The target is the flagellar basal body rod protein FlgB from Planctomycetota.

Target sequence: MINLFQTTAIPALEQTAMFAQRRHELLAGNLANVDTPGYRSRDLDVGEFHSALSDSIEASTRPQSVSPSTREDMIRGPRDAMEQVVFHDGSDVSLEHQVTEIAKNQHMHSLAITAMRSQFSLLQAAITERA

Starting binder sequence: SEIQKKIAKLILLALSLIIDDGKGIDEKDKEFNKIYDELMKEVPEEFKKSAKLIHEEFLKIKKFYEENSN

In silico complex, binder last:
């Protein structure tokens, strides 16, 4: 079973890092425009990403199948959530809210990057020990 | 391998804490520590290092939500 470890975690982590990067762009724009009249704050649908990634995690822990369609199902939902920008209706767009959401997003990005580097190092160590 | 599956579970638990916006933090902390303690038994050092890095990130996330939920 080559790369089983990679097929269960790394695609989800990559999607998480990409989600965090795109979300940061939107949140930074909101912060830069907190005093701009008529500006409508933008975000990604974190709830949709939430559900899609949670479903993908659940599916990836099933032992029954390791098919390519299972891996595609793991990333499809999270990827789709990254492509749907949501506009706030003007409520809860305070400076404090934006700073808090940026901090949450930074934690998500940091976890994804650290975990990916850790998983890549484990893969390299496994390959090196075999050679 | 069973060790690699446990490390993946730690990563996914840490992600789920952010994904669920801090909900179920006590349950997730309990499950994380259970799996983490199992991993810290007799496993190769590179797996221990990986688990420790994930644990550090989990603790940062947990602290963030504990401070921002009050």

Every structure and binding effect described here is inferred by computation, not observed in an experiment.

The first mutant carries Leu15Ile, Glu57Ala and Phe64Ile, and its predicted interface is far less stable than that of the starting binder. Position 15, on helix 1, trades target Leu111 for target His50. On helix 3, Ala57 cannot make the glutamate's hydrogen bonds to target Ser110 and Thr114, and Ile64 reaches only target His107, where the aromatic ring also covered Ala103 and Lys104. The binder shifts, and no single edit can be blamed. The starting binder remains the working design.

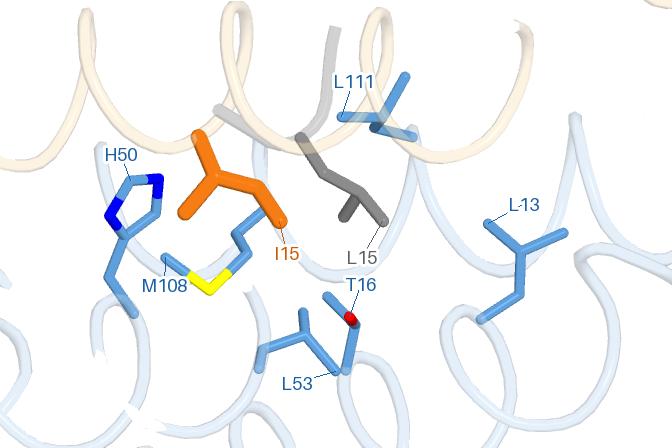
Leu15Ile near target His50 and Leu111, with the old side chain gray, the new one orange and target residues blue, as in all close-ups. In every panel, a dashed line is a polar contact in that particular model; the discussion ignores those that don't recur across predictions.

For Glu46Asp with Leu53Ile, both on helix 3, the prediction is essentially unaltered binding. The shorter Asp46 draws back from the like charge of target Glu129, but also loosens its contact with target Leu122. Binder Ile53 rests against target Ser118, whereas the leucine only brushed target Thr114. Small gains and losses may cancel, and neither edit is kept.

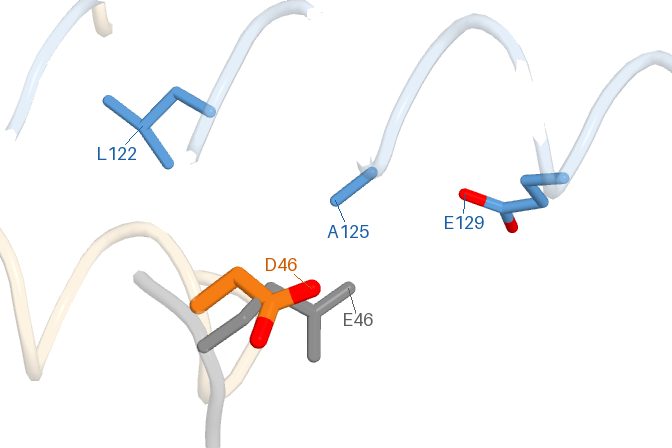
Glu46Asp beside target Leu122, Ala125 and Glu129.

If Ile54Trp and Phe64Ser were made, binding would probably be severely compromised. The bulky Trp54 adds target Leu111 to the isoleucine's contact with Ala115, but Ser64 keeps none of the ring's packing. The binder shifts, and its Ser50 and Glu57 lose hydrogen bonds to target Ser118 and Ser110. Added bulk at one point on helix 3 does not appear to repay its removal at another, so the pair is dropped.

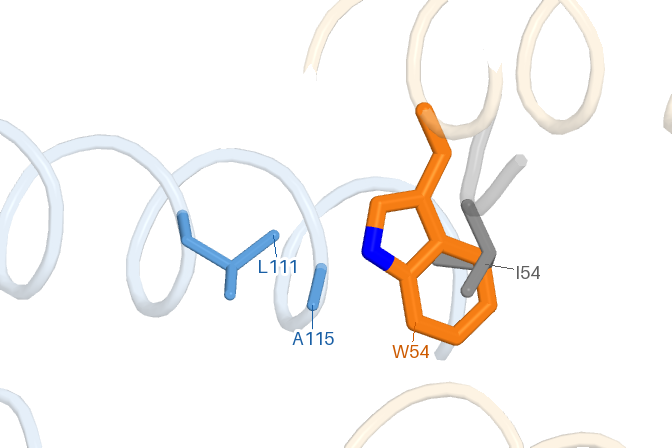
Ile54Trp beside target Leu111 and Ala115.

The mutant with Leu15Ala and Ile61Gln is expected to bind much worse than the working design and is set aside. Both original side chains lie against target Leu111, one from helix 1 and one from helix 3, and Ile61 also meets target His107. The small alanine and polar glutamine only graze these partners. Binder Ile18 picks up a contact with Leu111, but the likely lesson is that this target leucine needs substantial hydrophobic cover.

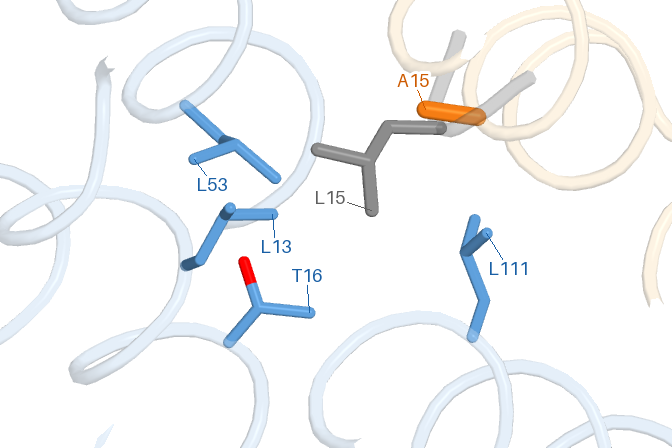
Leu15Ala among target Leu13, Thr16, Leu53 and Leu111.

After Ile11Thr, Leu15Asn and Phe64Ile, the modelled interface is far less stable. Thr11, on helix 1, keeps target Leu13 and gains Leu111, but gives up Ala115 and Gln119. Asn15 makes only glancing contacts, and Ile64 again holds just target His107. The binder shifts and its Glu57 loses both hydrogen bonds. Polar groups are plausibly a poor match for this leucine-rich surface, although the edit at 64 confounds that reading. Nothing is carried forward.

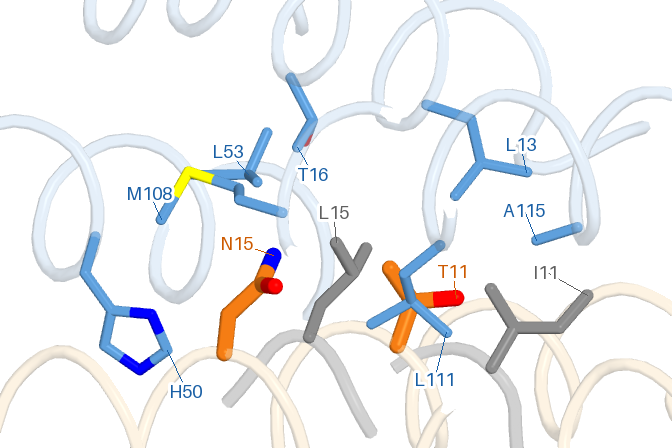
Ile11Thr and Leu15Asn near target Leu13, Leu111 and Ala115.

Glu57Asp with Lys60Arg gives sharply impaired predicted binding, even though both edits preserve charge. Asp57, one carbon shorter, still hydrogen bonds to target Thr114 but no longer reaches Ser110. Arg60, like the lysine, hardly meets target His107. Further along helix 3, binder Ser50 loses its hold on target Leu122 and its hydrogen bond to Ser118. Reach at position 57 may therefore matter, and the working design stands.

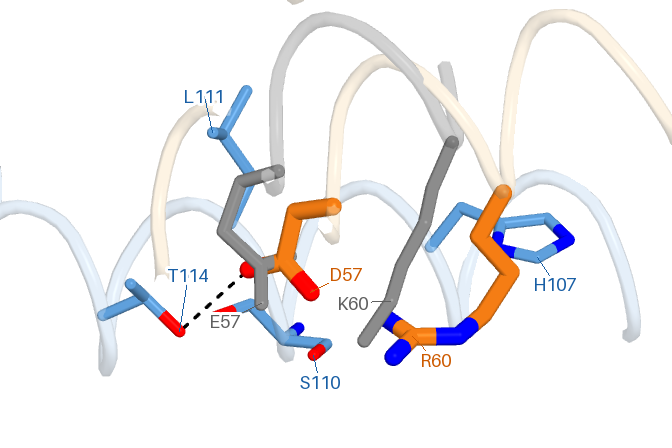
Glu57Asp and Lys60Arg facing target His107, Ser110, Leu111 and Thr114.

If Ile18Val and Ile19Gln were made, binding would probably be little affected. Val18 loses the isoleucine's packing against target His107 and Met108. Gln19 still lies against target His50, though the backbone hydrogen bond to it disappears. These losses cost surprisingly little, suggesting that this end of helix 1 is forgiving. With no gain, the edits are not adopted.

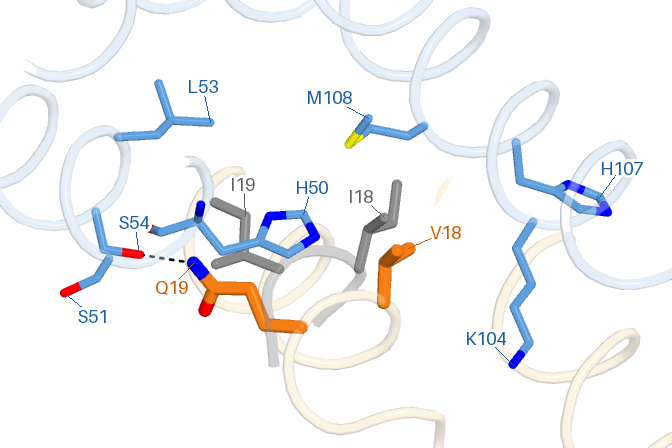
Ile18Val and Ile19Gln near target His50, His107 and Met108.

The mutant with Ile61Val and Phe64Leu is predicted to be a worse binder than the working design. Val61 makes no lasting contact where isoleucine met target His107 and Leu111, and Leu64 keeps His107 but misses target Ala103 and Lys104. Both replacements are hydrophobic, so size and shape seem to count at this end of helix 3. Both are discarded.

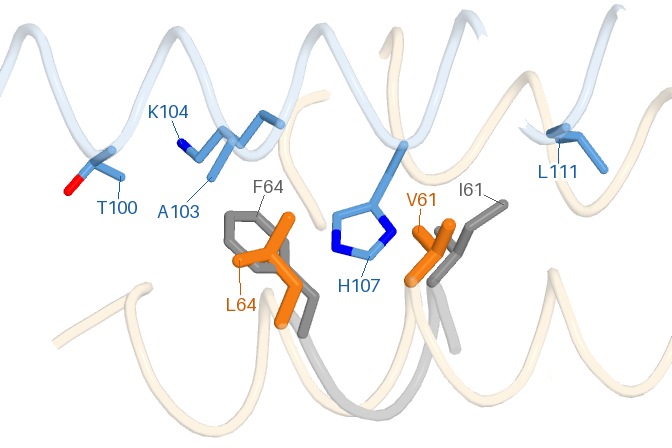
Ile61Val and Phe64Leu near target Ala103, Lys104, His107 and Leu111.

With Gln4Leu and Ile19Leu, the computed interface is more stable. Position 4, early in helix 1, moves from target Phe5 to Leu122, pairing two aliphatic side chains. Leu19 gives up the backbone hydrogen bond to target His50 but packs against Phe49 and Met108 as well as the histidine, while binder Asp20 gains a hydrogen bond to His50. Broader hydrophobic contact may explain the gain, though the two edits cannot be separated. This mutant becomes the working design.

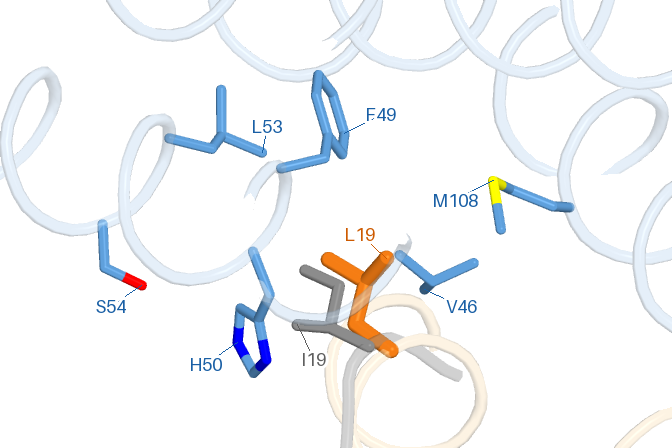
Ile19Leu among target Phe49, His50 and Met108.

For Leu4Tyr, Ile11Met and Phe64Ala, the prediction is greatly impaired binding. Tyr4 adds target Thr8 and Leu123 and a backbone hydrogen bond to Gln119. Met11 exchanges target Ala9 and Gln119 for Leu53 and Leu111. However, Ala64 has no stable partner, and binder Leu15 loses target Thr16 and Leu111. The new contacts apparently cannot offset these losses, and the edits are left behind.

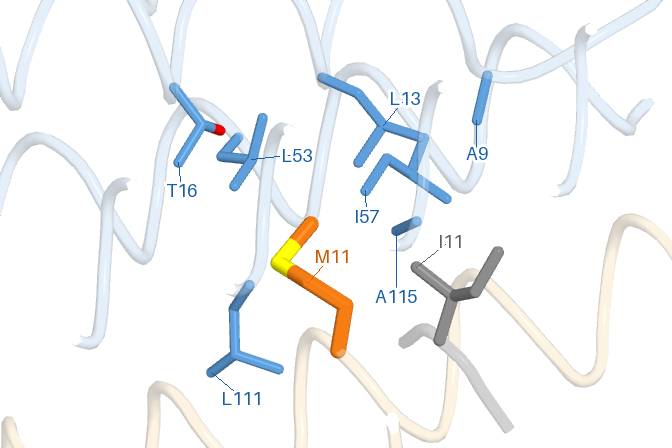
Ile11Met among target Leu13, Leu53, Leu111 and Ala115.

If Leu4His, Asp21Trp and Ser50Leu were made, binding would probably be badly weakened. No reliable placement of the binder emerges, so only the old contacts can guide us. Leu4 packs against target Leu122, Asp21 in the loop after helix 1 forms a salt bridge with target Lys104, and Ser50 hydrogen bonds to target Ser118. Tryptophan and leucine cannot reproduce those two polar interactions, which may contribute. The working design is unchanged.

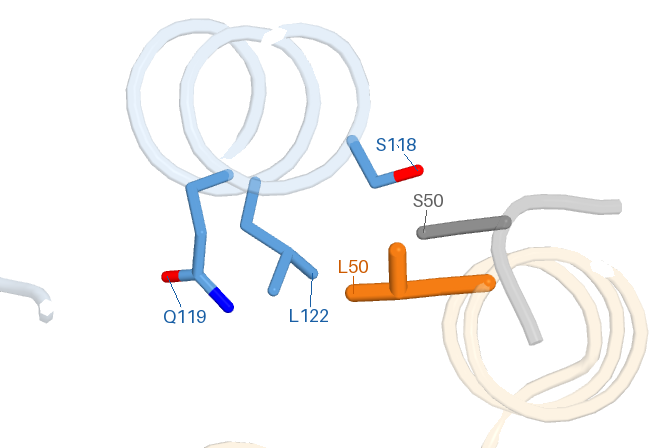
Ser50Leu near target Ser118, Gln119 and Leu122.

The mutant with Ala14Ile and Ile61Leu is expected to be a far worse binder, and it too cannot be placed on the target with confidence. In the working design, Ala14 on helix 1 sits against target Leu111 and Ile61 lies on target His107. A branched side chain at 14 might crowd the site, or leucine might fit poorly at 61, but there are no new contacts to decide the matter. Neither edit is retained.

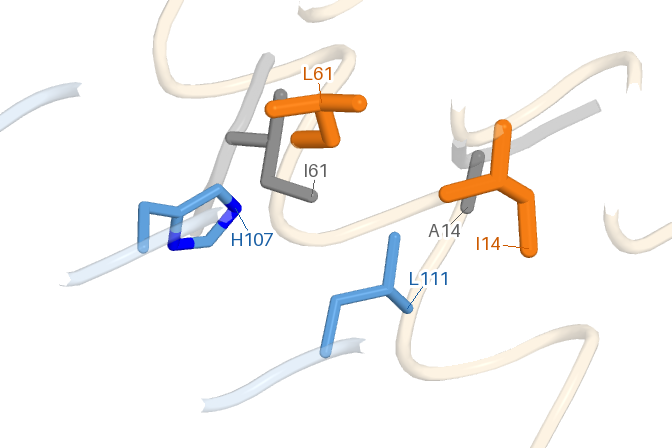
Ala14Ile and Ile61Leu near target His107 and Leu111.

After Leu12Phe and Glu57Lys, the predicted interface is more stable. The larger ring at 12, on helix 1, keeps target Ala9 and adds target Ala12 and Ile57. Binder Lys57 reverses the charge yet preserves the hydrogen bond to target Ser110 and the packing on Leu111 and Thr114. Together with the alanine and aspartate mutants, this suggests that length and a polar tip matter more at 57 than charge. The ring may supply the gain, but it is not tested alone. Both edits enter the working design.

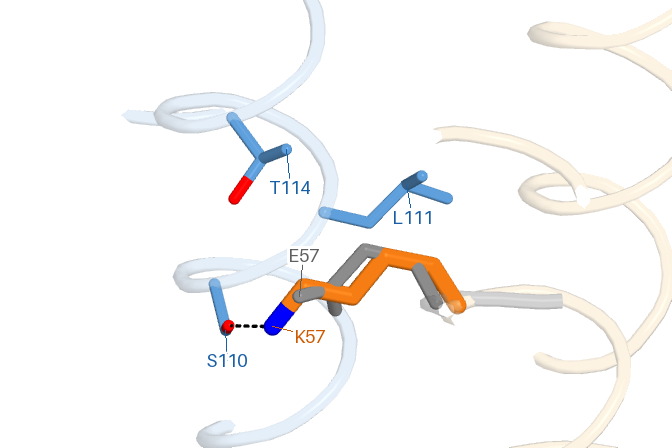
Glu57Lys against target Ser110, Leu111 and Thr114.

Leu19Gly, Asp20Leu and Phe47Asn leave predicted binding about the same. Gly19 sheds the packing on target Phe49, His50 and Met108, Leu20 replaces a hydrogen bond to His50 with nonpolar contact, and Asn47 on helix 3 lets go of target Leu122. Binder Ile7 now packs on Leu122 and binder Phe12 moves toward target His50 and Ser54, which may compensate. Leucine at 19 thus looks dispensable, but the working design stays as it is.

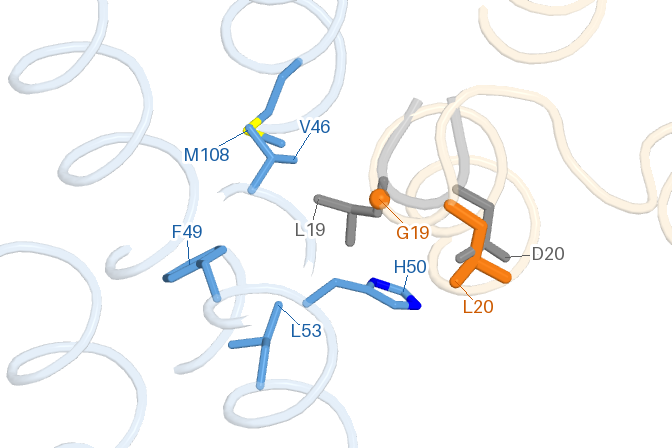
Leu19Gly and Asp20Leu near target Phe49, His50 and Met108.

If Ile54Asn and Ile61Thr were made, binding would probably be heavily compromised. The binder adopts a different pose, with Asn54 leaving target Ala115 for Ser118 and a hydrogen bond to Ser121, and Thr61 leaving target His107 for Ser110 and Leu111. The two isoleucines may help hold helix 3 in register, a role that one new hydrogen bond does not replace. The pair is rejected.

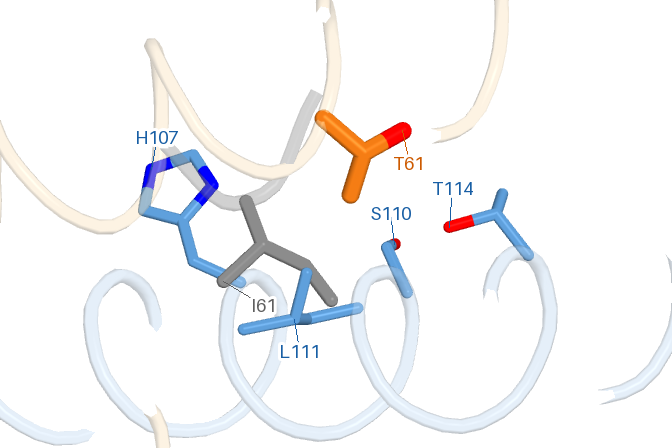
Ile61Thr near target His107, Ser110 and Leu111, with the old binder laid onto the new pose.

The mutant with Ile7His, Ser16Asp and Ser50Asp is predicted to bind better than the working design. On helix 1, His7 packs against target Ser118, Gln119 and Leu122 and hydrogen bonds to Gln119, where isoleucine made only faint contact. Asp16 gains a hydrogen bond to target His50, while the serine had no regular partner. Binder Asp50 keeps the bond to target Ser118 and adds packing there. Matching polar groups to polar partners plausibly helps, and all three edits are carried forward together.

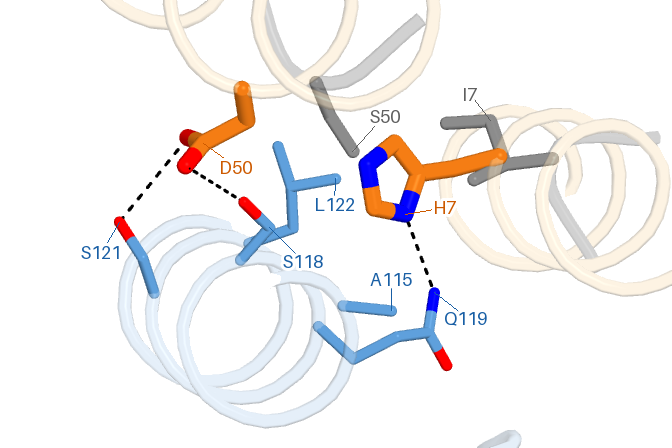
Ile7His and Ser50Asp near target Ser118, Gln119 and Leu122.

With Leu4Tyr, His7Met and Ile61Lys, the modelled interface is far less stable. Tyr4 keeps much the same partners as leucine, but Met7 retains only target Leu122 and loses the hydrogen bond to Gln119. Lys61 merely skims target His107 and brings a positive charge near target Lys104. Binder Asp50 also loses its bond to target Ser118. Both ends of the interface appear to suffer, and the edits are not kept.

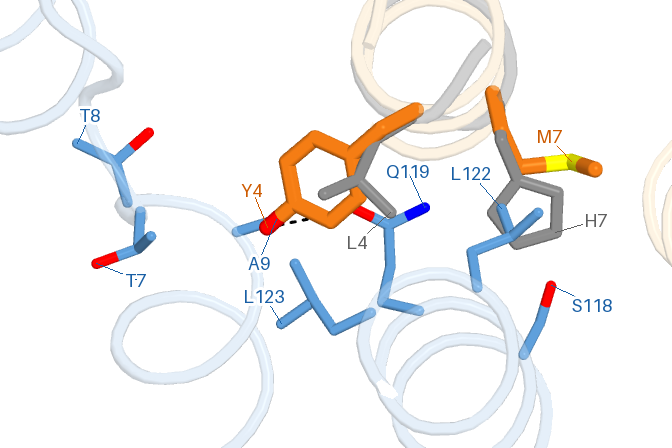
Leu4Tyr and His7Met near target Ser118, Gln119, Leu122 and Leu123.

The best design overall combines Gln4Leu, Ile7His, Leu12Phe, Ser16Asp, Ile19Leu, Ser50Asp and Glu57Lys. It is predicted to bind far better than the starting binder, with a confidently modelled interface.

Final binder sequence: SEILKKHAKLIFLALDLILDDGKGIDEKDKEFNKIYDELMKEVPEEFKKDAKLIHEKFLKIKKFYEENSN

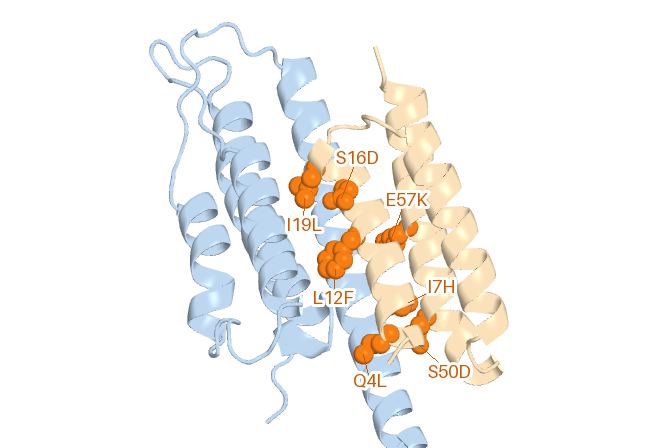
The final complex, with the target pale blue, the binder pale orange and side chains that differ from the start shown as orange spheres.

The predictions favor a binder that lays helices 1 and 3 along the target from Ala103 to Leu123, with hydrophobic side chains at the center. Binder Ile11, Ala14, Leu15 and Ile54 cover target Leu13, Leu111 and Ala115, while binder Ile61 and the ring of Phe64 meet the region around target His107. Every mutant altering one of these positions is predicted to bind worse, though always with accompanying edits. Leucine at 4 and an aromatic ring at 12 appear to extend the packing usefully.

Around this center, the predictions favor polar side chains that reach a partner: histidine at 7 for target Gln119, aspartate at 16 for target His50, aspartate or serine at 50 for target Ser118, and a long lysine or glutamate at 57 for target Ser110. Binder Asp21 is probably worth keeping opposite target Lys104. Binder positions 18 to 20, 46, 47 and 53 look more tolerant. The changes to avoid are shrinking 15, 57 or 64, putting polar groups at 11, 15, 54 or 61, and adding bulk at 14 or 54.